Client: The target is a nuclear transport factor 2 family protein from Gemmatimonadota.

Target sequence: MRSLPFPQPALAAACLALCAGLGCRAGADSVGLSEAHAAAIRDSVSSALDAFRELGSGPDPAAVAVFYSESPAFRFYENGALRYESAAEVRAALEGLGSGMRITTDYSDIDIEALAPGLALVRSLFESTLRGEGELAFSYGGAMTTVWVHEAAGWRILSGHTSAPVNGPG

Starting nanobody, numbered sequentially: QVQLVETGGGLVQPGGSLRLSCTASGFSKNYSLMTWYRQAPGKQRELVAVIEKNDGRTNYTDSVRGRFTISRDNTKNMVYLQMNSLKPEDTAVYYCNVILGGSWGQGTQVTVSS

Predicted structure:
Amino acid sequence: MRSLPFPQPALAAACLALCAGLGCRAGADSVGLSEAHAAAIRDSVSSALDAFRELGSGPDPAAVAVFYSESPAFRFYENGALRYESAAEVRAALEGLGSGMRITTDYSDIDIEALAPGLALVRSLFESTLRGEGELAFSYGGAMTTVWVHEAAGWRILSGHTSAPVNGPG
Amino acid sequence: QVQLVETGGGLVQPGGSLRLSCTASGFSKNYSLMTWYRQAPGKQRELVAVIEKNDGRTNYTDSVRGRFTISRDNTKNMVYLQMNSLKPEDTAVYYCNVILGGSWGQGTQVTVSS
Repeated sequence: MRSLPFPQPALAAACLALCAGLGCRAGADSVGLSEAHAAAIRDSVSSALDAFRELGSGPDPAAVAVFYSESPAFRFYENGALRYESAAEVRAALEGLGSGMRITTDYSDIDIEALAPGLALVRSLFESTLRGEGELAFSYGGAMTTVWVHEAAGWRILSGHTSAPVNGPG
Repeated sequence: QVQLVETGGGLVQPGGSLRLSCTASGFSKNYSLMTWYRQAPGKQRELVAVIEKNDGRTNYTDSVRGRFTISRDNTKNMVYLQMNSLKPEDTAVYYCNVILGGSWGQGTQVTVSS
């Protein structure tokens, strides 16, 4: 609980004041986390991402819905529009894909930024492949940004946004 | 919340053509992937066609490839399914949706009777 109400304005203000003409790197990390703590956050979020990806590639891809926060603050966007307002909507969408249909996603250029205890930003490129019955396969991709929060049951996606490149020949 | 309206279904003879239209509110130009599905009586809903709205790439299930064409008009926020050389096996209720959409419209009935 204490770890989520962030930032600490007094600490941030002191850091800015100390940087007048002298630099602000001696003995302090850039966001108020020690490097050891930031590394631990990155490792634990990386493990959550591995589990998320493994569920999505498994026999029941709808199981990834557990990684989406049930907080009423949850929001997920696509190309500038609200796509999902709840984890229940994410779950329903995955369940509604239909038997014999699946989407698998490869992530690349993954960047995990530890922002605070229990808060991380994950950015990546993605390529999703929709597969259906027979020979139907269709790939699409873009960039993804997600905000992860540490809840009692583990790391969860609180908010996200995906975008696809706008292809010039049009 | 996305609201989907499918139109253009009807009764047609084998070999005939129909053009289905999809209007959606709340998903205007923002979703990348749009789909057509169909559901025949007693069967599960199956994907028929997909289009990426930004670059126009498409794909089809094998049973309709070469006969059906998915297209879009992004200025009107419309997605279409042109269905040619219709067969009795194409008889179904047809639905459009965004990929991974959580809601479905009423669909539009296509009946191909011999």

Consultant: Every structure and binding effect here is a model's prediction, with no assay behind it.

Client: The first mutant changes the binder's asparagine 30 to histidine. This CDR1 residue hydrogen-bonds with the target's Asn79 and rests against Ala81. Would the mutant outcompete the starting design?

Consultant: Plausibly not; they look evenly matched. His30 keeps the backbone bond to Asn79 but loses the side-chain bond, which therefore seems dispensable. The binder's Tyr31 takes over the Ala81 contact.

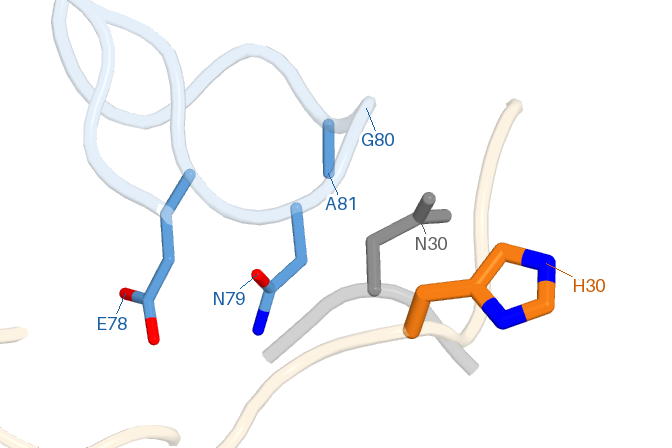
Asparagine 30 to histidine near the target's Asn79 and Ala81, with the old side chain gray, the new one orange and target residues blue. These views use one predicted model apiece and draw its polar contacts as dashes; the text goes by what most predictions agree on, which may be fewer bonds.

Client: Glycine 101, in CDR3, grazes the target's Arg83 and Ala93. I claim that changing glycine 101 to proline improves binding. Agree or disagree?

Consultant: Disagree; it is predicted to bind worse. Proline only skims the target's helix, and the binder's Leu100 loses its backbone bond to the target's Tyr84. The rigid ring may strain the loop here.

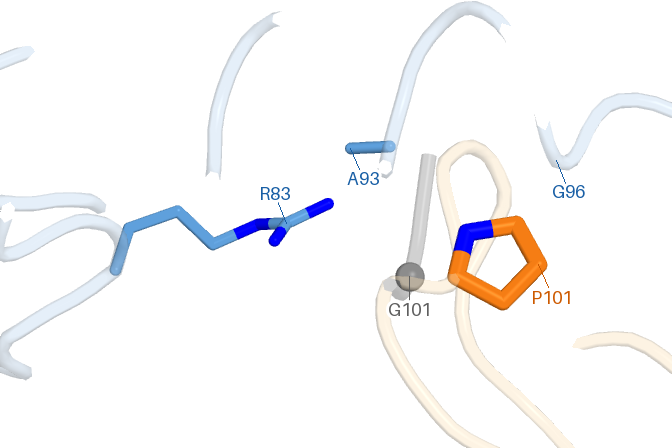
Glycine 101 to proline, with the target's Arg83, Ala93 and Gly96.

Client: Tyrosine 31, in CDR1, lies against the target's Arg83 and hydrogen-bonds to the Leu82 backbone. Which way does tyrosine 31 to lysine push binding?

Consultant: Downward, in the prediction. Lysine still touches Arg83, but loses the hydrogen bond and brings two positive charges together. Both probably cost something.

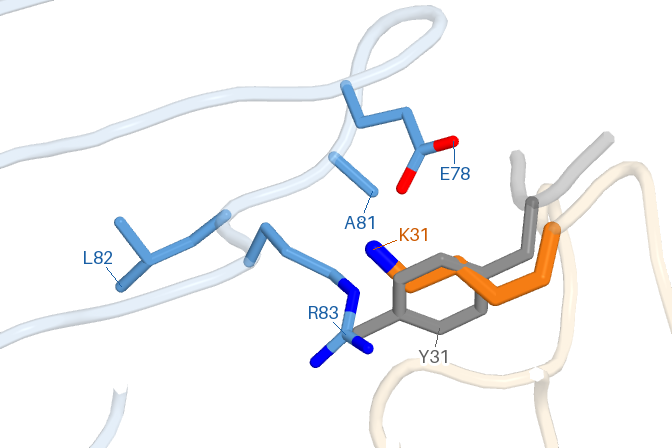
Tyrosine 31 to lysine, with the target's Leu82 and Arg83.

Client: Is asparagine 30 to phenylalanine favourable, given asparagine's contacts with the target's Asn79 and Ala81?

Consultant: It is predicted to be neutral. Like histidine, phenylalanine leans on Asn79 and keeps the backbone bond, again suggesting that this side chain matters little.

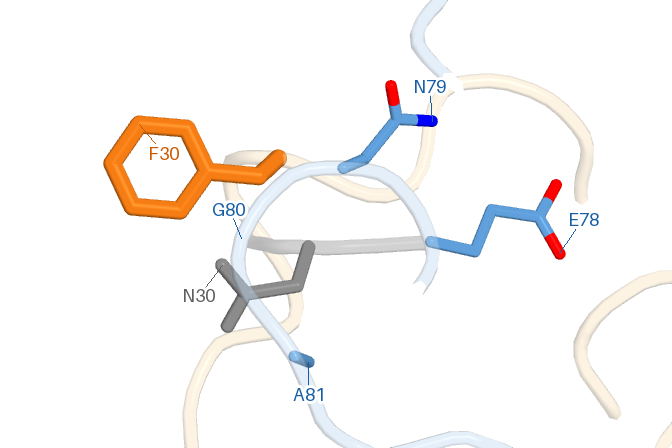
Asparagine 30 to phenylalanine, with the target's Asn79 and Ala81.

Client: Take tyrosine 31 to aspartate, valine 50 to glycine and glycine 102 to aspartate together. On the target, Tyr31 meets Leu82 and Arg83, CDR2's Val50 touches Phe138, and CDR3's Gly102 brushes Ala93. Is this mutant weaker?

Consultant: Yes, far weaker by prediction, and it cannot be placed reliably on the target. Removing an aromatic ring and a hydrophobic contact could hurt, but no single substitution can be blamed.

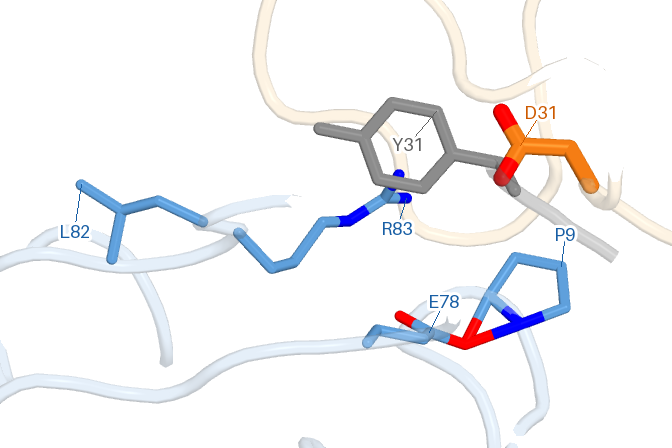
Tyrosine 31 to aspartate, with the target's Glu78, Leu82 and Arg83.

Client: Glutamate 52, in CDR2, sits against the target's Phe138. Would glutamate 52 to isoleucine outcompete the best design so far, still the starting one?

Consultant: No, plausibly it would lose by a wide margin. Isoleucine meets the target's Tyr140 instead, and the binder's Arg57 also leaves Phe138, although new contacts form elsewhere. Glutamate may help hold CDR2 in position over that ring.

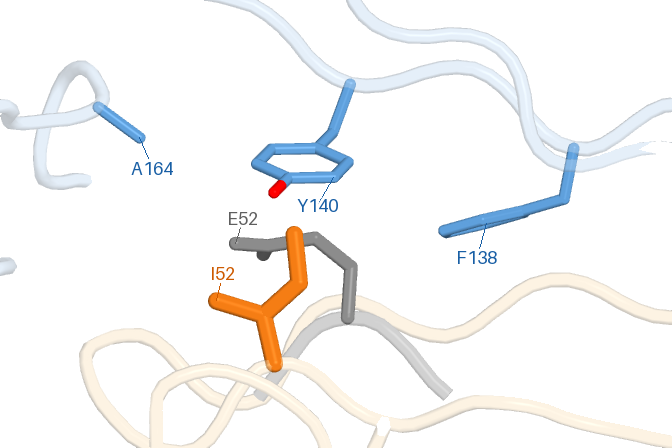
Glutamate 52 to isoleucine, with the target's Phe138 and Tyr140.

Client: Consider asparagine 30 to lysine, tyrosine 31 to isoleucine and aspartate 55 to glycine. The first two positions contact the target between Asn79 and Arg83, while CDR2's Asp55 hardly reaches its Asn167. My claim is that this binds better.

Consultant: I disagree; predicted binding is much worse. Lys30 and Gly55 find no lasting contact, and Ile31 touches Arg83 without a hydrogen bond. CDR1 may be losing its hold, though the three effects cannot be separated.

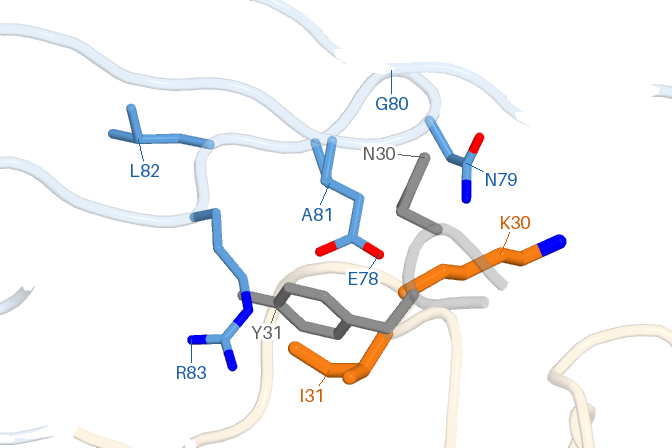
Asparagine 30 to lysine and tyrosine 31 to isoleucine, with the target's Glu78 through Arg83.

Client: Leucine 100, in CDR3, nestles among the target's Ala93, Leu94 and Ile103, its backbone bonding to Arg83 and Tyr84. Where does leucine 100 to lysine move binding?

Consultant: The model moves it downward. Lysine's carbon chain retains the packing, but the Tyr84 bond goes, and a charge probably sits poorly in this greasy pocket.

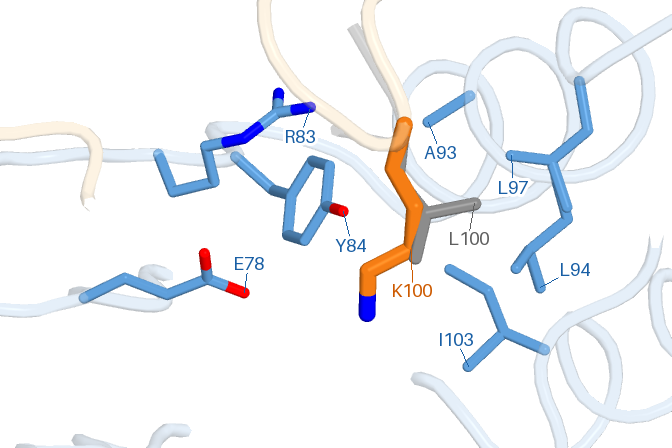
Leucine 100 to lysine, with the target's Tyr84, Ala93, Leu94 and Ile103.

Client: In that same pocket, is leucine 100 to asparagine favourable?

Consultant: No, it is predicted to be highly unfavourable, with no dependable bound arrangement. Short, polar asparagine presumably cannot supply even the hydrophobic contact that lysine preserves.

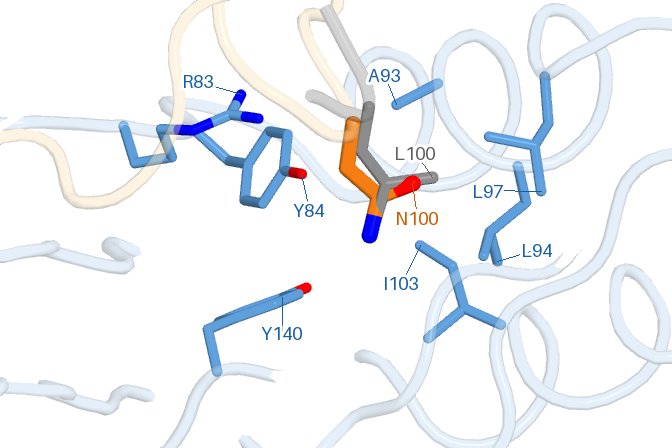
Leucine 100 to asparagine, with the target's Ala93, Leu94, Leu97 and Ile103.

Client: Now combine asparagine 30 to serine, serine 32 to tyrosine and isoleucine 99 to leucine. Asn30 and Ser32 hydrogen-bond to the target's Asn79; CDR3's Ile99 touches its Leu130 and bonds to Arg83 through the backbone. Does binding weaken?

Consultant: No, predicted binding is about unchanged. On the target, Ser30 bonds to Glu78, Tyr32 makes broad contact including bonds to Thr162 and Ser163, and Leu99 adds Ile103 and Tyr140. Losing the bonds to Asn79 and Arg83, and Leu100's to Tyr84, may offset those gains.

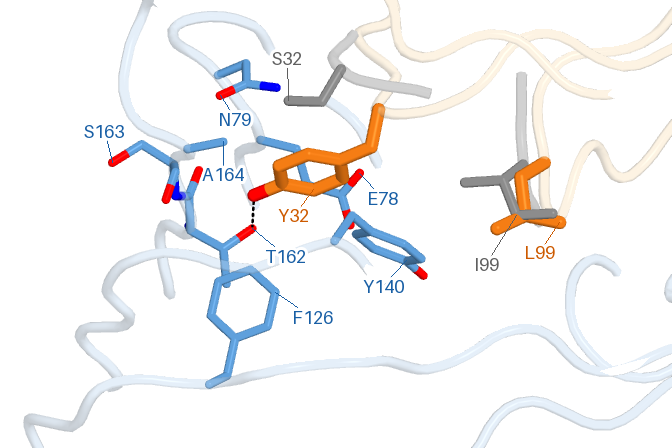
Serine 32 to tyrosine and isoleucine 99 to leucine, with the target's Asn79, Tyr140, Thr162 and Ser163.

Client: Glycine 102 only brushes the target's Ala93. Would glycine 102 to proline outcompete the starting design?

Consultant: Yes, plausibly it would. The ring settles against the target's Tyr84 and Glu89, adding surface that glycine lacks and perhaps steadying CDR3. This becomes the best design so far.

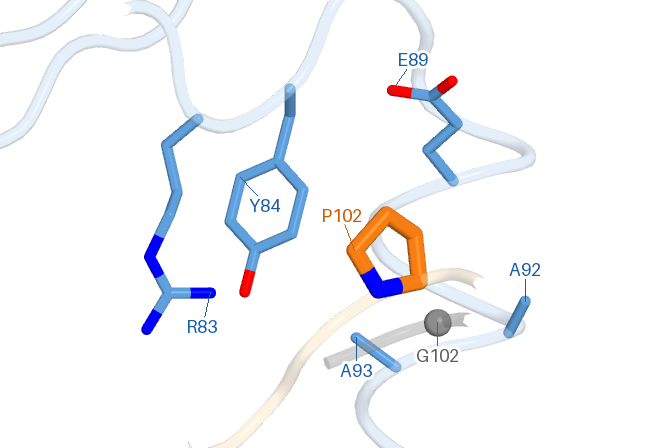
Glycine 102 to proline, with the target's Tyr84 and Glu89.

Client: With Pro102 in place, take isoleucine 99 to leucine alone, where isoleucine meets the target's Leu130 and Arg83. I claim it binds better. Do you agree?

Consultant: I agree, as a prediction, and it is carried forward. Leucine keeps the Arg83 backbone bond and trades Leu130 for Tyr140. The binder's Ser32 and Gln44 lose hydrogen bonds, so the contacts explain little; leucine's shape may simply fit better.

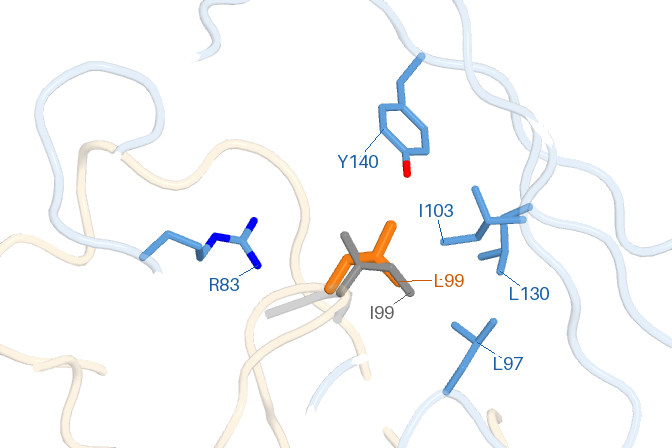
Isoleucine 99 to leucine, with the target's Arg83, Leu130 and Tyr140.

Client: Which way does glycine 101 to serine push binding, with glycine just skimming the target's Arg83 and Ala93?

Consultant: Nowhere; predicted binding stays put, and glycine remains. Serine makes the same faint contacts and probably leaves the backbone freer than proline does.

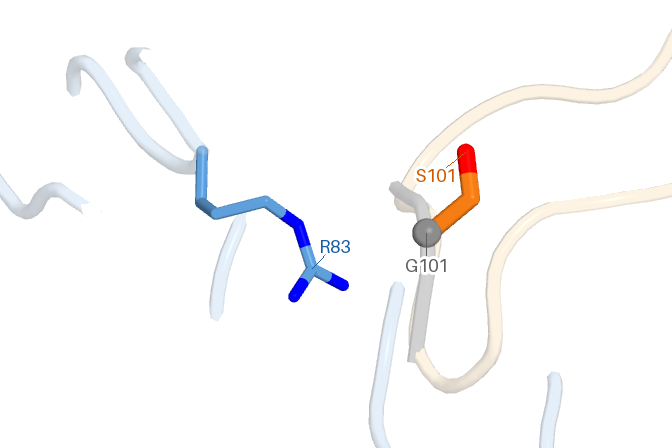
Glycine 101 to serine, with the target's Arg83.

Client: Asparagine 54, in CDR2, lightly touches the target's tail from Asn167 to Gly170. Is asparagine 54 to serine favourable?

Consultant: Neither favourable nor harmful in the model, so asparagine stays. Serine grazes the target's Pro165, apparently exchanging one marginal contact for another.

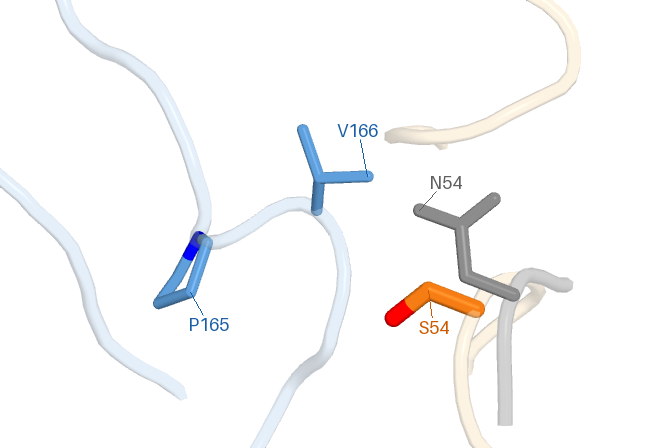
Asparagine 54 to serine, with the target's Pro165 and Val166.

Client: Take lysine 29 to valine in CDR1, with lysine 53 to arginine and asparagine 59 to aspartate in CDR2. Neither lysine holds a stable contact; Asn59 touches the target's Leu136 and bonds to the Ala137 backbone. Is this weaker than the best design so far?

Consultant: No, it is predicted to be stronger, and all three are kept. Arg53 bonds to the target's Gly141 backbone and lies against Ala164, Asp59 adds Phe138 to the existing contacts, and Val29 stays out of contact. The binder's Tyr31 replaces Asn30 in bonding to Asn79, while Leu99 and Leu100 pack more widely. A firmer CDR2 grip may explain the gain, but no substitution is isolated.

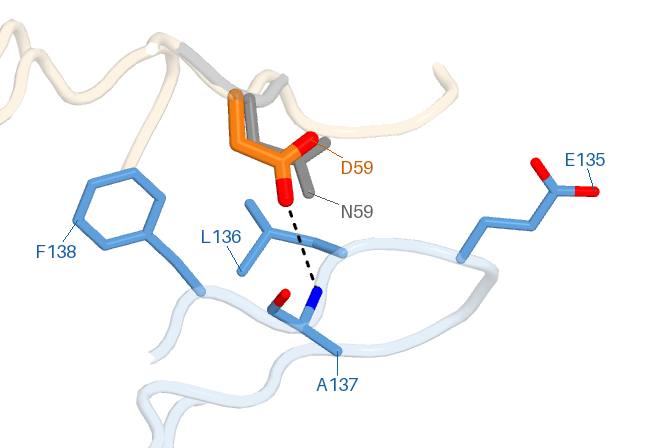
Asparagine 59 to aspartate, with the target's Leu136, Ala137 and Phe138.

Client: Which design is best overall?

Consultant: That mutant, carrying Val29, Arg53, Asp59, Leu99 and Pro102. It is predicted to bind far better than the start, with a confidently modelled interface.

Final sequence: QVQLVETGGGLVQPGGSLRLSCTASGFSVNYSLMTWYRQAPGKQRELVAVIERNDGRTDYTDSVRGRFTISRDNTKNMVYLQMNSLKPEDTAVYYCNVLLGPSWGQGTQVTVSS

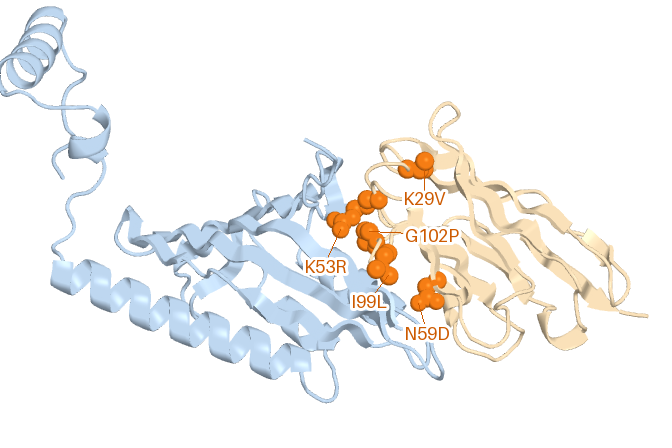
The whole final complex, with the target pale blue, the binder pale orange and side chains that differ from the start as orange spheres.

Client: What does this target want from a binder?

Consultant: The predictions favor a hydrophobic CDR3 anchor: Leu100 among the target's Ala93, Leu94, Leu97 and Ile103, Leu99 against Leu130 and Tyr140, and Pro102 against Tyr84 and Glu89. The binder's Leu33, Val50, Glu52 and Arg57 surround the target's Phe138, while polar Arg53, Arg57 and Asp59 bond to the nearby target backbone.

They also favor keeping Tyr31 and Glu52, whereas binder positions 30 and 54 tolerate the single substitutions tried. They argue against polar or charged residues at 100, lysine at 31 beside the target's Arg83, isoleucine at 52, and proline at 101.